Minibinder design against an Acinetobacter SMI1/KNR4 family protein

Target sequence: MKIFDIYIQKFSELVSLLPKSFVLWLDTNESIEPWKTFENDYKKLDNFFQIIQKKFPKSSLIPLAYIHDPSGFVNDSWPIVALFDLKDNFKIRVYDFGSSKNSPWDNFSYDSFDLWLNVVRVESNSYKEEMIQLEKFYKDT

Starting binder sequence: DRQRELIRELLELAEDASQEIKKAVRPIFDFLRGSGLYNDIVNAILEVLIEAVEEANAEERRRRR

A model of the two together, with the target as the first chain:
């Protein structure tokens, strides 16, 4: 089963509108910690979509990736989710469920999936360094 | 991410801190992790903690002179 099949199952004909680079990227199984894809977990994709749809009922947002535990050490109660914005040229919206603000647009947005992916690849290197620093702190205490 | 920046700053300060200070910081981290607080509240608490660790480190430095 290909990872993209959960998108076909959930969104049907809308999947033809998603960037081809996203579909290809899912097949690579690239690790970009702390970001995770939904992999083959239809239930998780469906749960995120339902929460987003309830919070932003007039939007057309499709989840593409999430951070459940952004650091493994501080406030892991709230995920961060990346979303395709179908009403705004498939820009990527990043929404932090732990934000007290009303608007997702106060969070980061990216003009395209490719731009988002380039940024998170660079940030993933910094994340790995932060995790080493955190592990040292926990070991010392 | 603002929270990750704050944690990085705090951990850098804690690396230079005495073991007593490191052990005082640890339970605050553990509390914040599963708190369910909004991230802007968690970040405000981290900012206060950073200032406290900075002052504690400075006080220990003065006492050793």
């Amino acid at each position: 089963m290909k990872i993209f099949d959960i998108y076909i199952q959930k969104f049907s004909e809308l999947v033809s509108l998603l960037p081809k680079s996203f579909v290809l990227w899912l097949d690579t199984n690239e690790s970009i910690e702390p970001w995770k894809t939904f992999e083959n977990d239809y239930k998780k994709l469906d749960n995120f979509f339902q929460i987003i749809q309830k919070k932003f009922p007039k939007s057309s947002l499709i989840p593409l990736a999430y951070i459940h535990d952004p650091s493994g050490f501080v406030n892991d109660s709230w995920p961060i989710v990346a979303l395709f914005d179908l009403k705004d040229n498939f820009k990527i919206r990043v929404y932090d469920f732990g934000s007290s603000k009303n608007s997702p647009w106060d969070n980061f947005s990216y003009d395209s999936f490719d731009l988002w992916l380039n940024v998170v690849r660079v940030e993933s290197n910094s994340y790995k360094e932060e995790m080493i620093q955190l592990e040292k702190f926990y070991k010392d205490t | 991410d603002r929270q990750r920046e704050l944690i990085r700053e705090l951990l850098e300060l804690a690396e230079d801190a005495s073991q007593e200070i490191k052990k005082a910081v640890r339970p605050i981290f553990d509390f914040l992790r599963g708190s369910g607080l909004y991230n802007d509240i968690v970040n405000a608490i981290l900012e206060v903690l950073i200032e406290a660790v900075e002052e504690a480190n400075a006080e220990e430095r003065r006492r050793r002179r």

The site has two parts. A target helix presents Y127, L134, F137 and Y138 alongside polar E130 and Q133. Target loops supply F73, V74, N75, W78 and G98 to S100, with I80 and D96 on strands. The binder is helical and 65 residues long, so any higher residue number belongs to the target. All structures and binding effects here are computed, and none is measured.

1. The variant with K to F at position 22 is judged against the parent sequence, and its predicted binding is far worse. K22, on binder helix 2, only grazes target F137 and T141. With phenylalanine the complex cannot be modelled reliably, a loss those slight contacts do not explain.

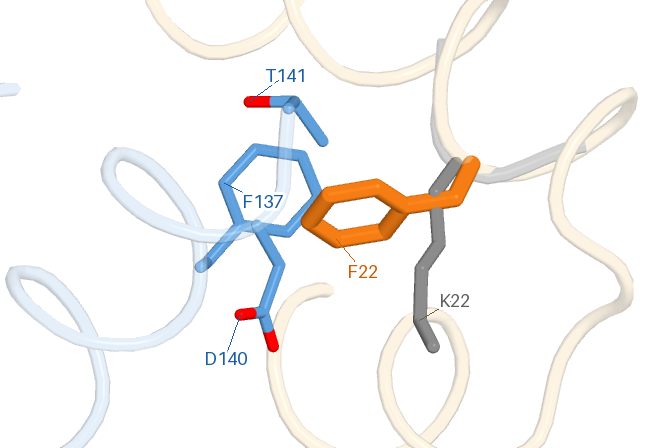
K to F at position 22, laid onto the parent pose, with the old side chain gray, the new one orange, and target F137, D140 and T141 blue. Each close-up shows one of several predicted models, with close polar atoms joined by dashes; the text goes by what most predictions agree on, which may be fewer bonds.

2. With D to M at position 30 and V to T at position 42, the binder is predicted to underperform the parent sequence badly. D30 on helix 2 brushes target Y138, and V42 on helix 3 brushes target N75. No dependable binding mode emerges, and the two effects cannot be separated.

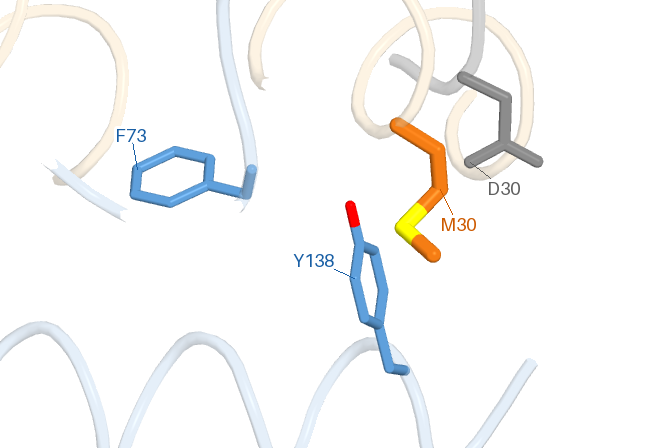
D to M at position 30, laid onto the parent pose near target F73 and Y138.

3. It would seem that R to G at position 4 with L to Q at position 11 leaves predicted affinity much lower. On binder helix 1, R4 lies against target Y127 and forms a salt bridge with E130, while L11 nestles among Q133, L134 and F137. The variant has no reliable placement. Losing the charge pair or putting an amide on a hydrophobic patch could each contribute.

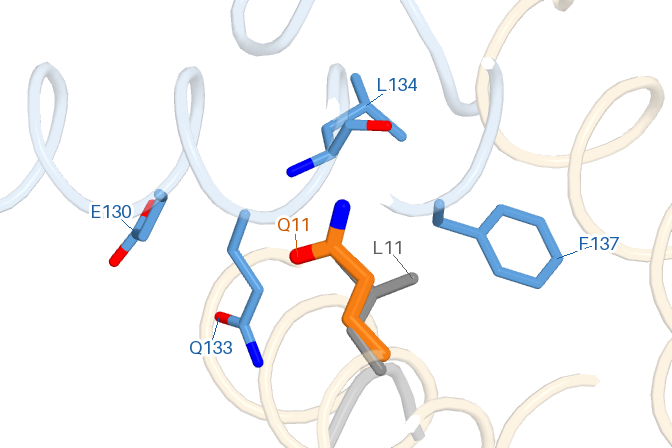
L to Q at position 11, laid onto the parent pose near target Q133, L134 and F137.

4. Carrying L to Y at position 11, the binder forms a modelled interaction far weaker than that of the parent sequence. Its position on the target becomes uncertain. Tyrosine is probably too large for the space leucine fills beside target L134 and F137.

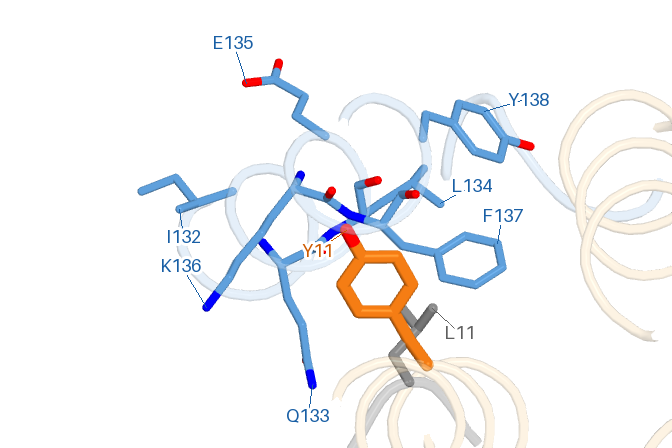
L to Y at position 11, laid onto the parent pose beside target I132 to Y138.

5. For the variant with N to H at position 39, we'd expect stronger binding than the parent sequence's. N39, at the start of binder helix 3, hydrogen bonds to target N75, D96 and the G98 backbone. Histidine keeps the D96 and G98 bonds, bonds to the N75 backbone, and adds contact with V74, W78 and I80. Its ring appears to fill the pocket better while still satisfying the polar groups. This variant becomes the parent sequence.

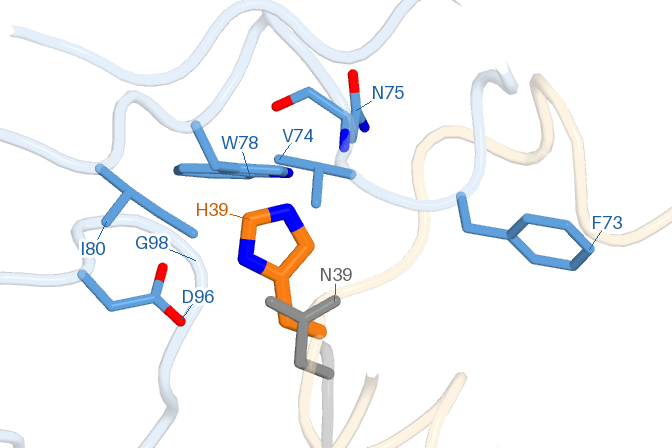
N to H at position 39, among target N75, W78, I80, D96 and G98.

6. K to R at position 22 seems to hurt predicted binding. In the current parent, binder K22 rests against target F137 and T141, whereas arginine hardly reaches them. Binder L37 gains a backbone hydrogen bond to target N75, but Q3, R4 and D30 lose packing against target F73, E123 and Y138, respectively. Positive charge alone is apparently not enough here.

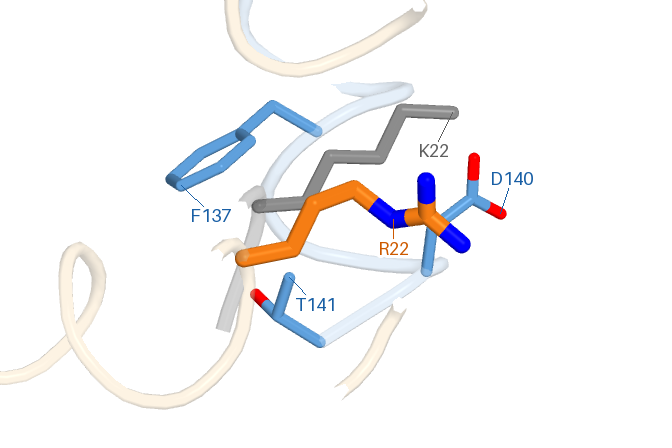
K to R at position 22, beside target F137, D140 and T141.

7. The variant with Q to I at position 3 is judged against the parent sequence, and its predicted binding is better. Q3 on helix 1 contacts target F73, and isoleucine covers both F73 and V74, plausibly a better match for these nonpolar side chains. Neighbouring binder R4 trades its contacts with target E123 for a salt bridge to D69 and a hydrogen bond to S71. The edit is carried forward.

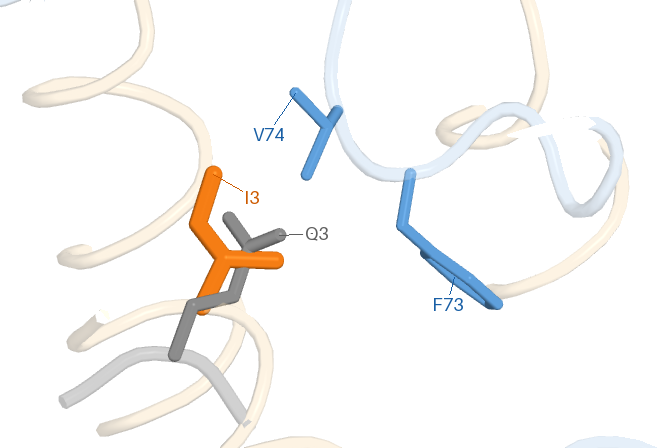
Q to I at position 3, beside target F73 and V74.

8. With I to Y at position 3, the binder is predicted to underperform the parent sequence by a wide margin. Tyrosine still touches target F73 and V74 and adds a hydrogen bond to the G72 backbone. However, binder R4 loses its links to target D69 and S71, and K22 loses its packing against F137. The larger ring may shift how the binder sits.

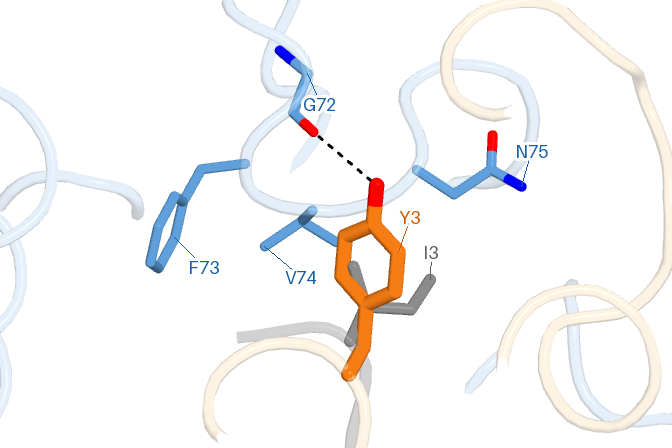
I to Y at position 3, beside target G72, F73 and V74.

9. It would seem that R to Y at position 33 leaves computed affinity much lower. R33, in the binder loop after helix 2, hydrogen bonds to the target S71 backbone and lies along S71, G72, F73 and Y138. The variant yields no trustworthy complex. A rigid ring probably cannot reproduce arginine's long, flexible reach.

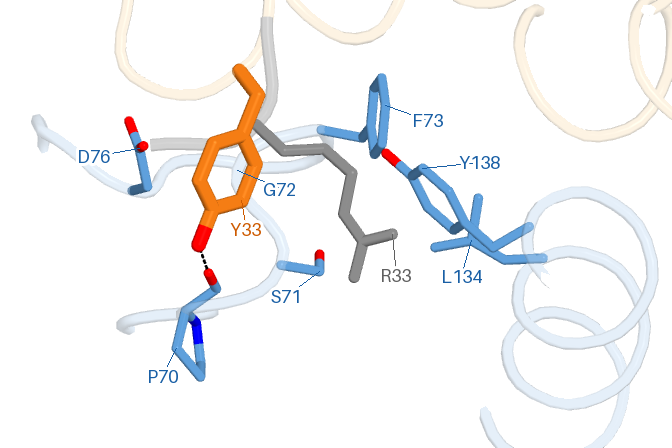
R to Y at position 33, near target S71, G72, F73 and Y138.

10. Carrying L to V at position 11 and V to P at position 25, the binder forms a predicted interaction far weaker than that of the parent sequence. Both original residues press against target F137, and the variant cannot be placed with confidence. Valine may be too short at position 11, and proline may distort helix 2, but neither effect is isolated.

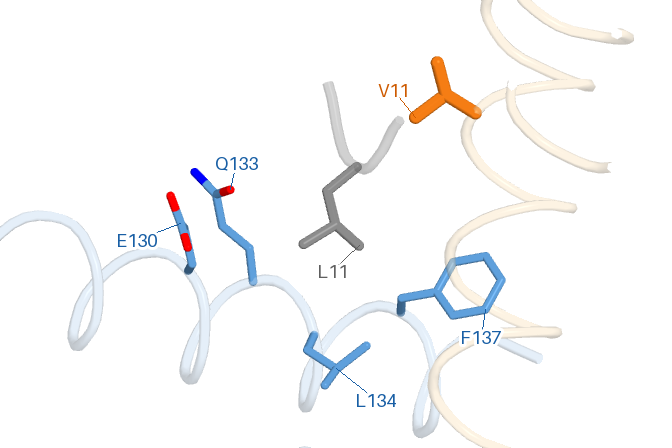
L to V at position 11, laid onto the parent pose near target Q133, L134 and F137.

11. For the variant with R to T at position 33, we'd expect much weaker binding than the parent sequence's. Threonine only skims the target loop, giving up the S71 backbone bond and the packing against F73 and Y138. Binder R4 also loses target D69 and S71. As with tyrosine, the result suggests a need for arginine's length and hydrogen-bonding tip.

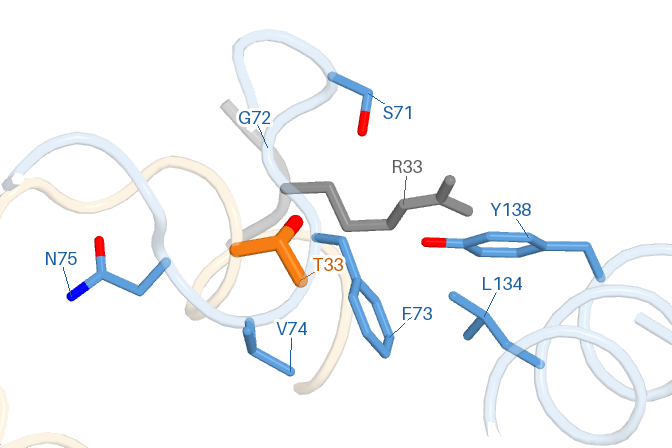
R to T at position 33, near target S71 to N75 and Y138.

12. D to S at position 1 together with V to I at position 42 seems to help predicted binding. Both positions remain marginal contacts, the first near target I80 and the second near F73. Elsewhere, binder R26 gains packing against target T141, while R33 loses it against G72. These small changes do not clearly explain the gain or assign it to either edit. Both edits enter the parent sequence.

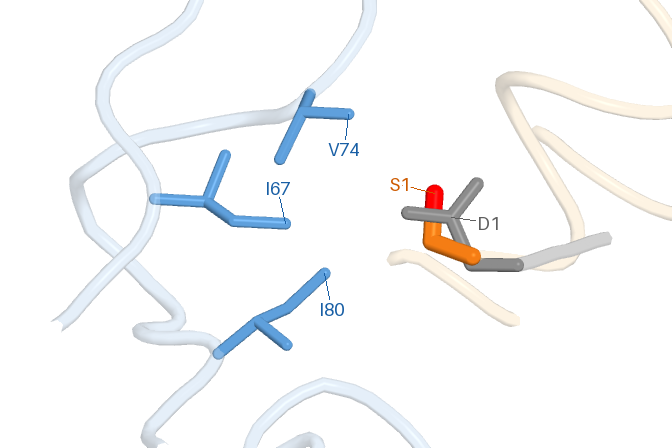
D to S at position 1, near target I67, V74 and I80.

13. The variant with R to A at position 26 and L to V at position 32 is judged against the parent sequence, and its predicted binding is far worse. On helix 2, R26 stretches across target F137, Y138 and T141, hydrogen bonding to the last two, while L32 meets F73. No convincing complex is obtained. Alanine cannot supply arginine's contacts, though the shorter residue at position 32 may also matter.

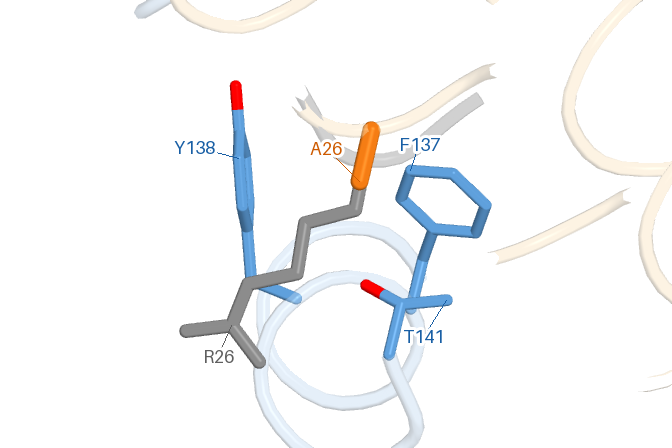
R to A at position 26, beside target F137, Y138 and T141.

14. With R to K at position 26 and L to V at position 32, the binder is predicted to underperform the parent sequence. Lysine keeps the packing against target F137, Y138 and T141 but loses the hydrogen bonds, and V32 still meets F73. Only position 26 differs from variant 13, so the milder loss suggests that a long, positive side chain helps there. The remaining deficit could come from either edit.

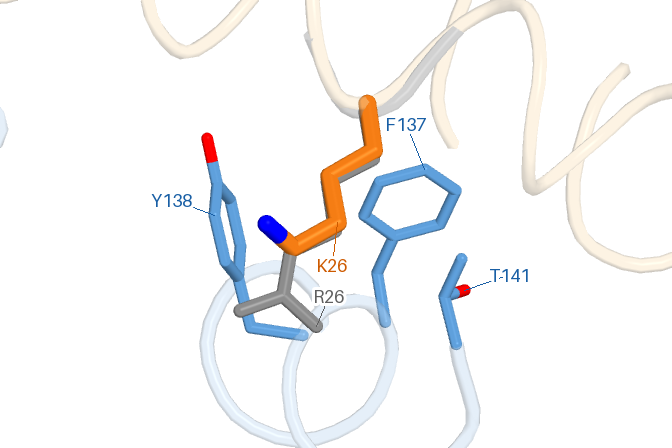
R to K at position 26, beside target F137, Y138 and T141.

15. It would seem that L to K at position 11 leaves predicted affinity much lower. Leucine's fit against target Q133, L134 and F137 gives way to an unresolved binding mode. Burying a charge on this largely nonpolar surface is probably costly.

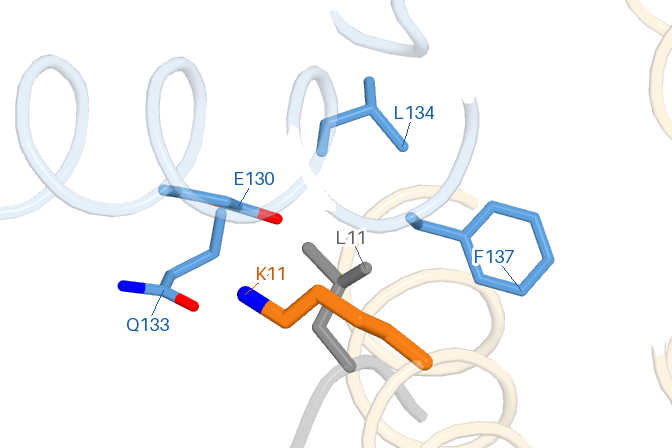
L to K at position 11, near target E130, Q133, L134 and F137.

16. Carrying Y to P at position 38, the binder forms a predicted interaction that roughly matches that of the parent sequence. Y38, in the binder loop, touches target W78, G98 and S99, while proline keeps only W78. Two backbone hydrogen bonds from that loop disappear, perhaps offset by gains such as a salt bridge from binder E15 to target K136. The edit is not kept.

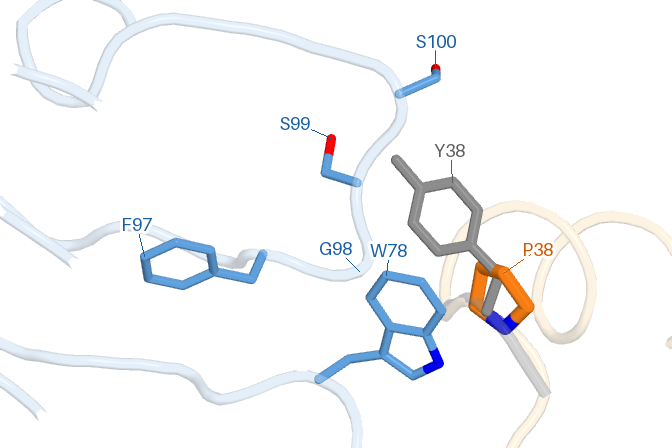
Y to P at position 38, near target W78, G98 and S99.

The best design is variant 12, predicted to bind far better than the start. It carries D to S at position 1, Q to I at position 3, N to H at position 39 and V to I at position 42.

Final binder sequence: SRIRELIRELLELAEDASQEIKKAVRPIFDFLRGSGLYHDIINAILEVLIEAVEEANAEERRRRR

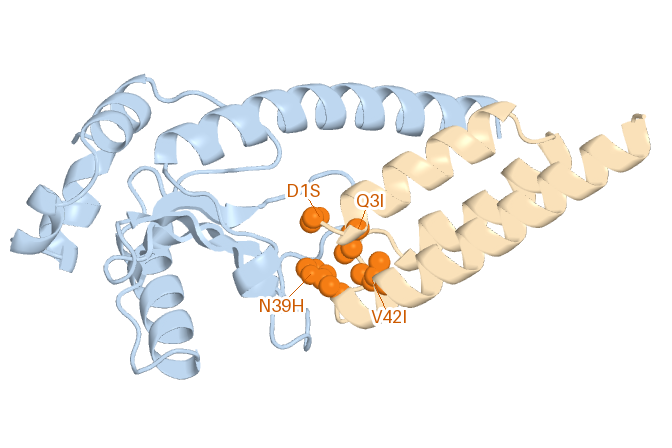
The final complex, with the target pale blue, the binder pale orange, and side chains that differ from the start as orange spheres.

Against the target helix, the predictions favor a close-fitting hydrophobic face, with binder L11, A14, V25 and F29 gathered around target F137. Position 11 does best as leucine, a medium-sized nonpolar residue, and poorly as tyrosine or lysine. Nearby, lysine is preferred to arginine or phenylalanine at position 22, and the best design keeps R26 for both packing and hydrogen bonds, along with L32 against target F73.

Against the target loops, the predictions favor a compact aliphatic residue at position 3 for target F73 and V74, arginine at position 33 to reach the S71 backbone, and histidine at position 39 to fill the space by W78 and I80 while bonding to D96. Binder R4 and R8 complement the acidic target E130, with R4 also reaching D69. S1 and I42 are supported only as a pair, and position 38 tolerates proline. The changes to avoid, by these predictions, are large aromatic rings at positions 3, 11, 22 and 33, a charge at position 11, and short side chains at positions 26 and 33.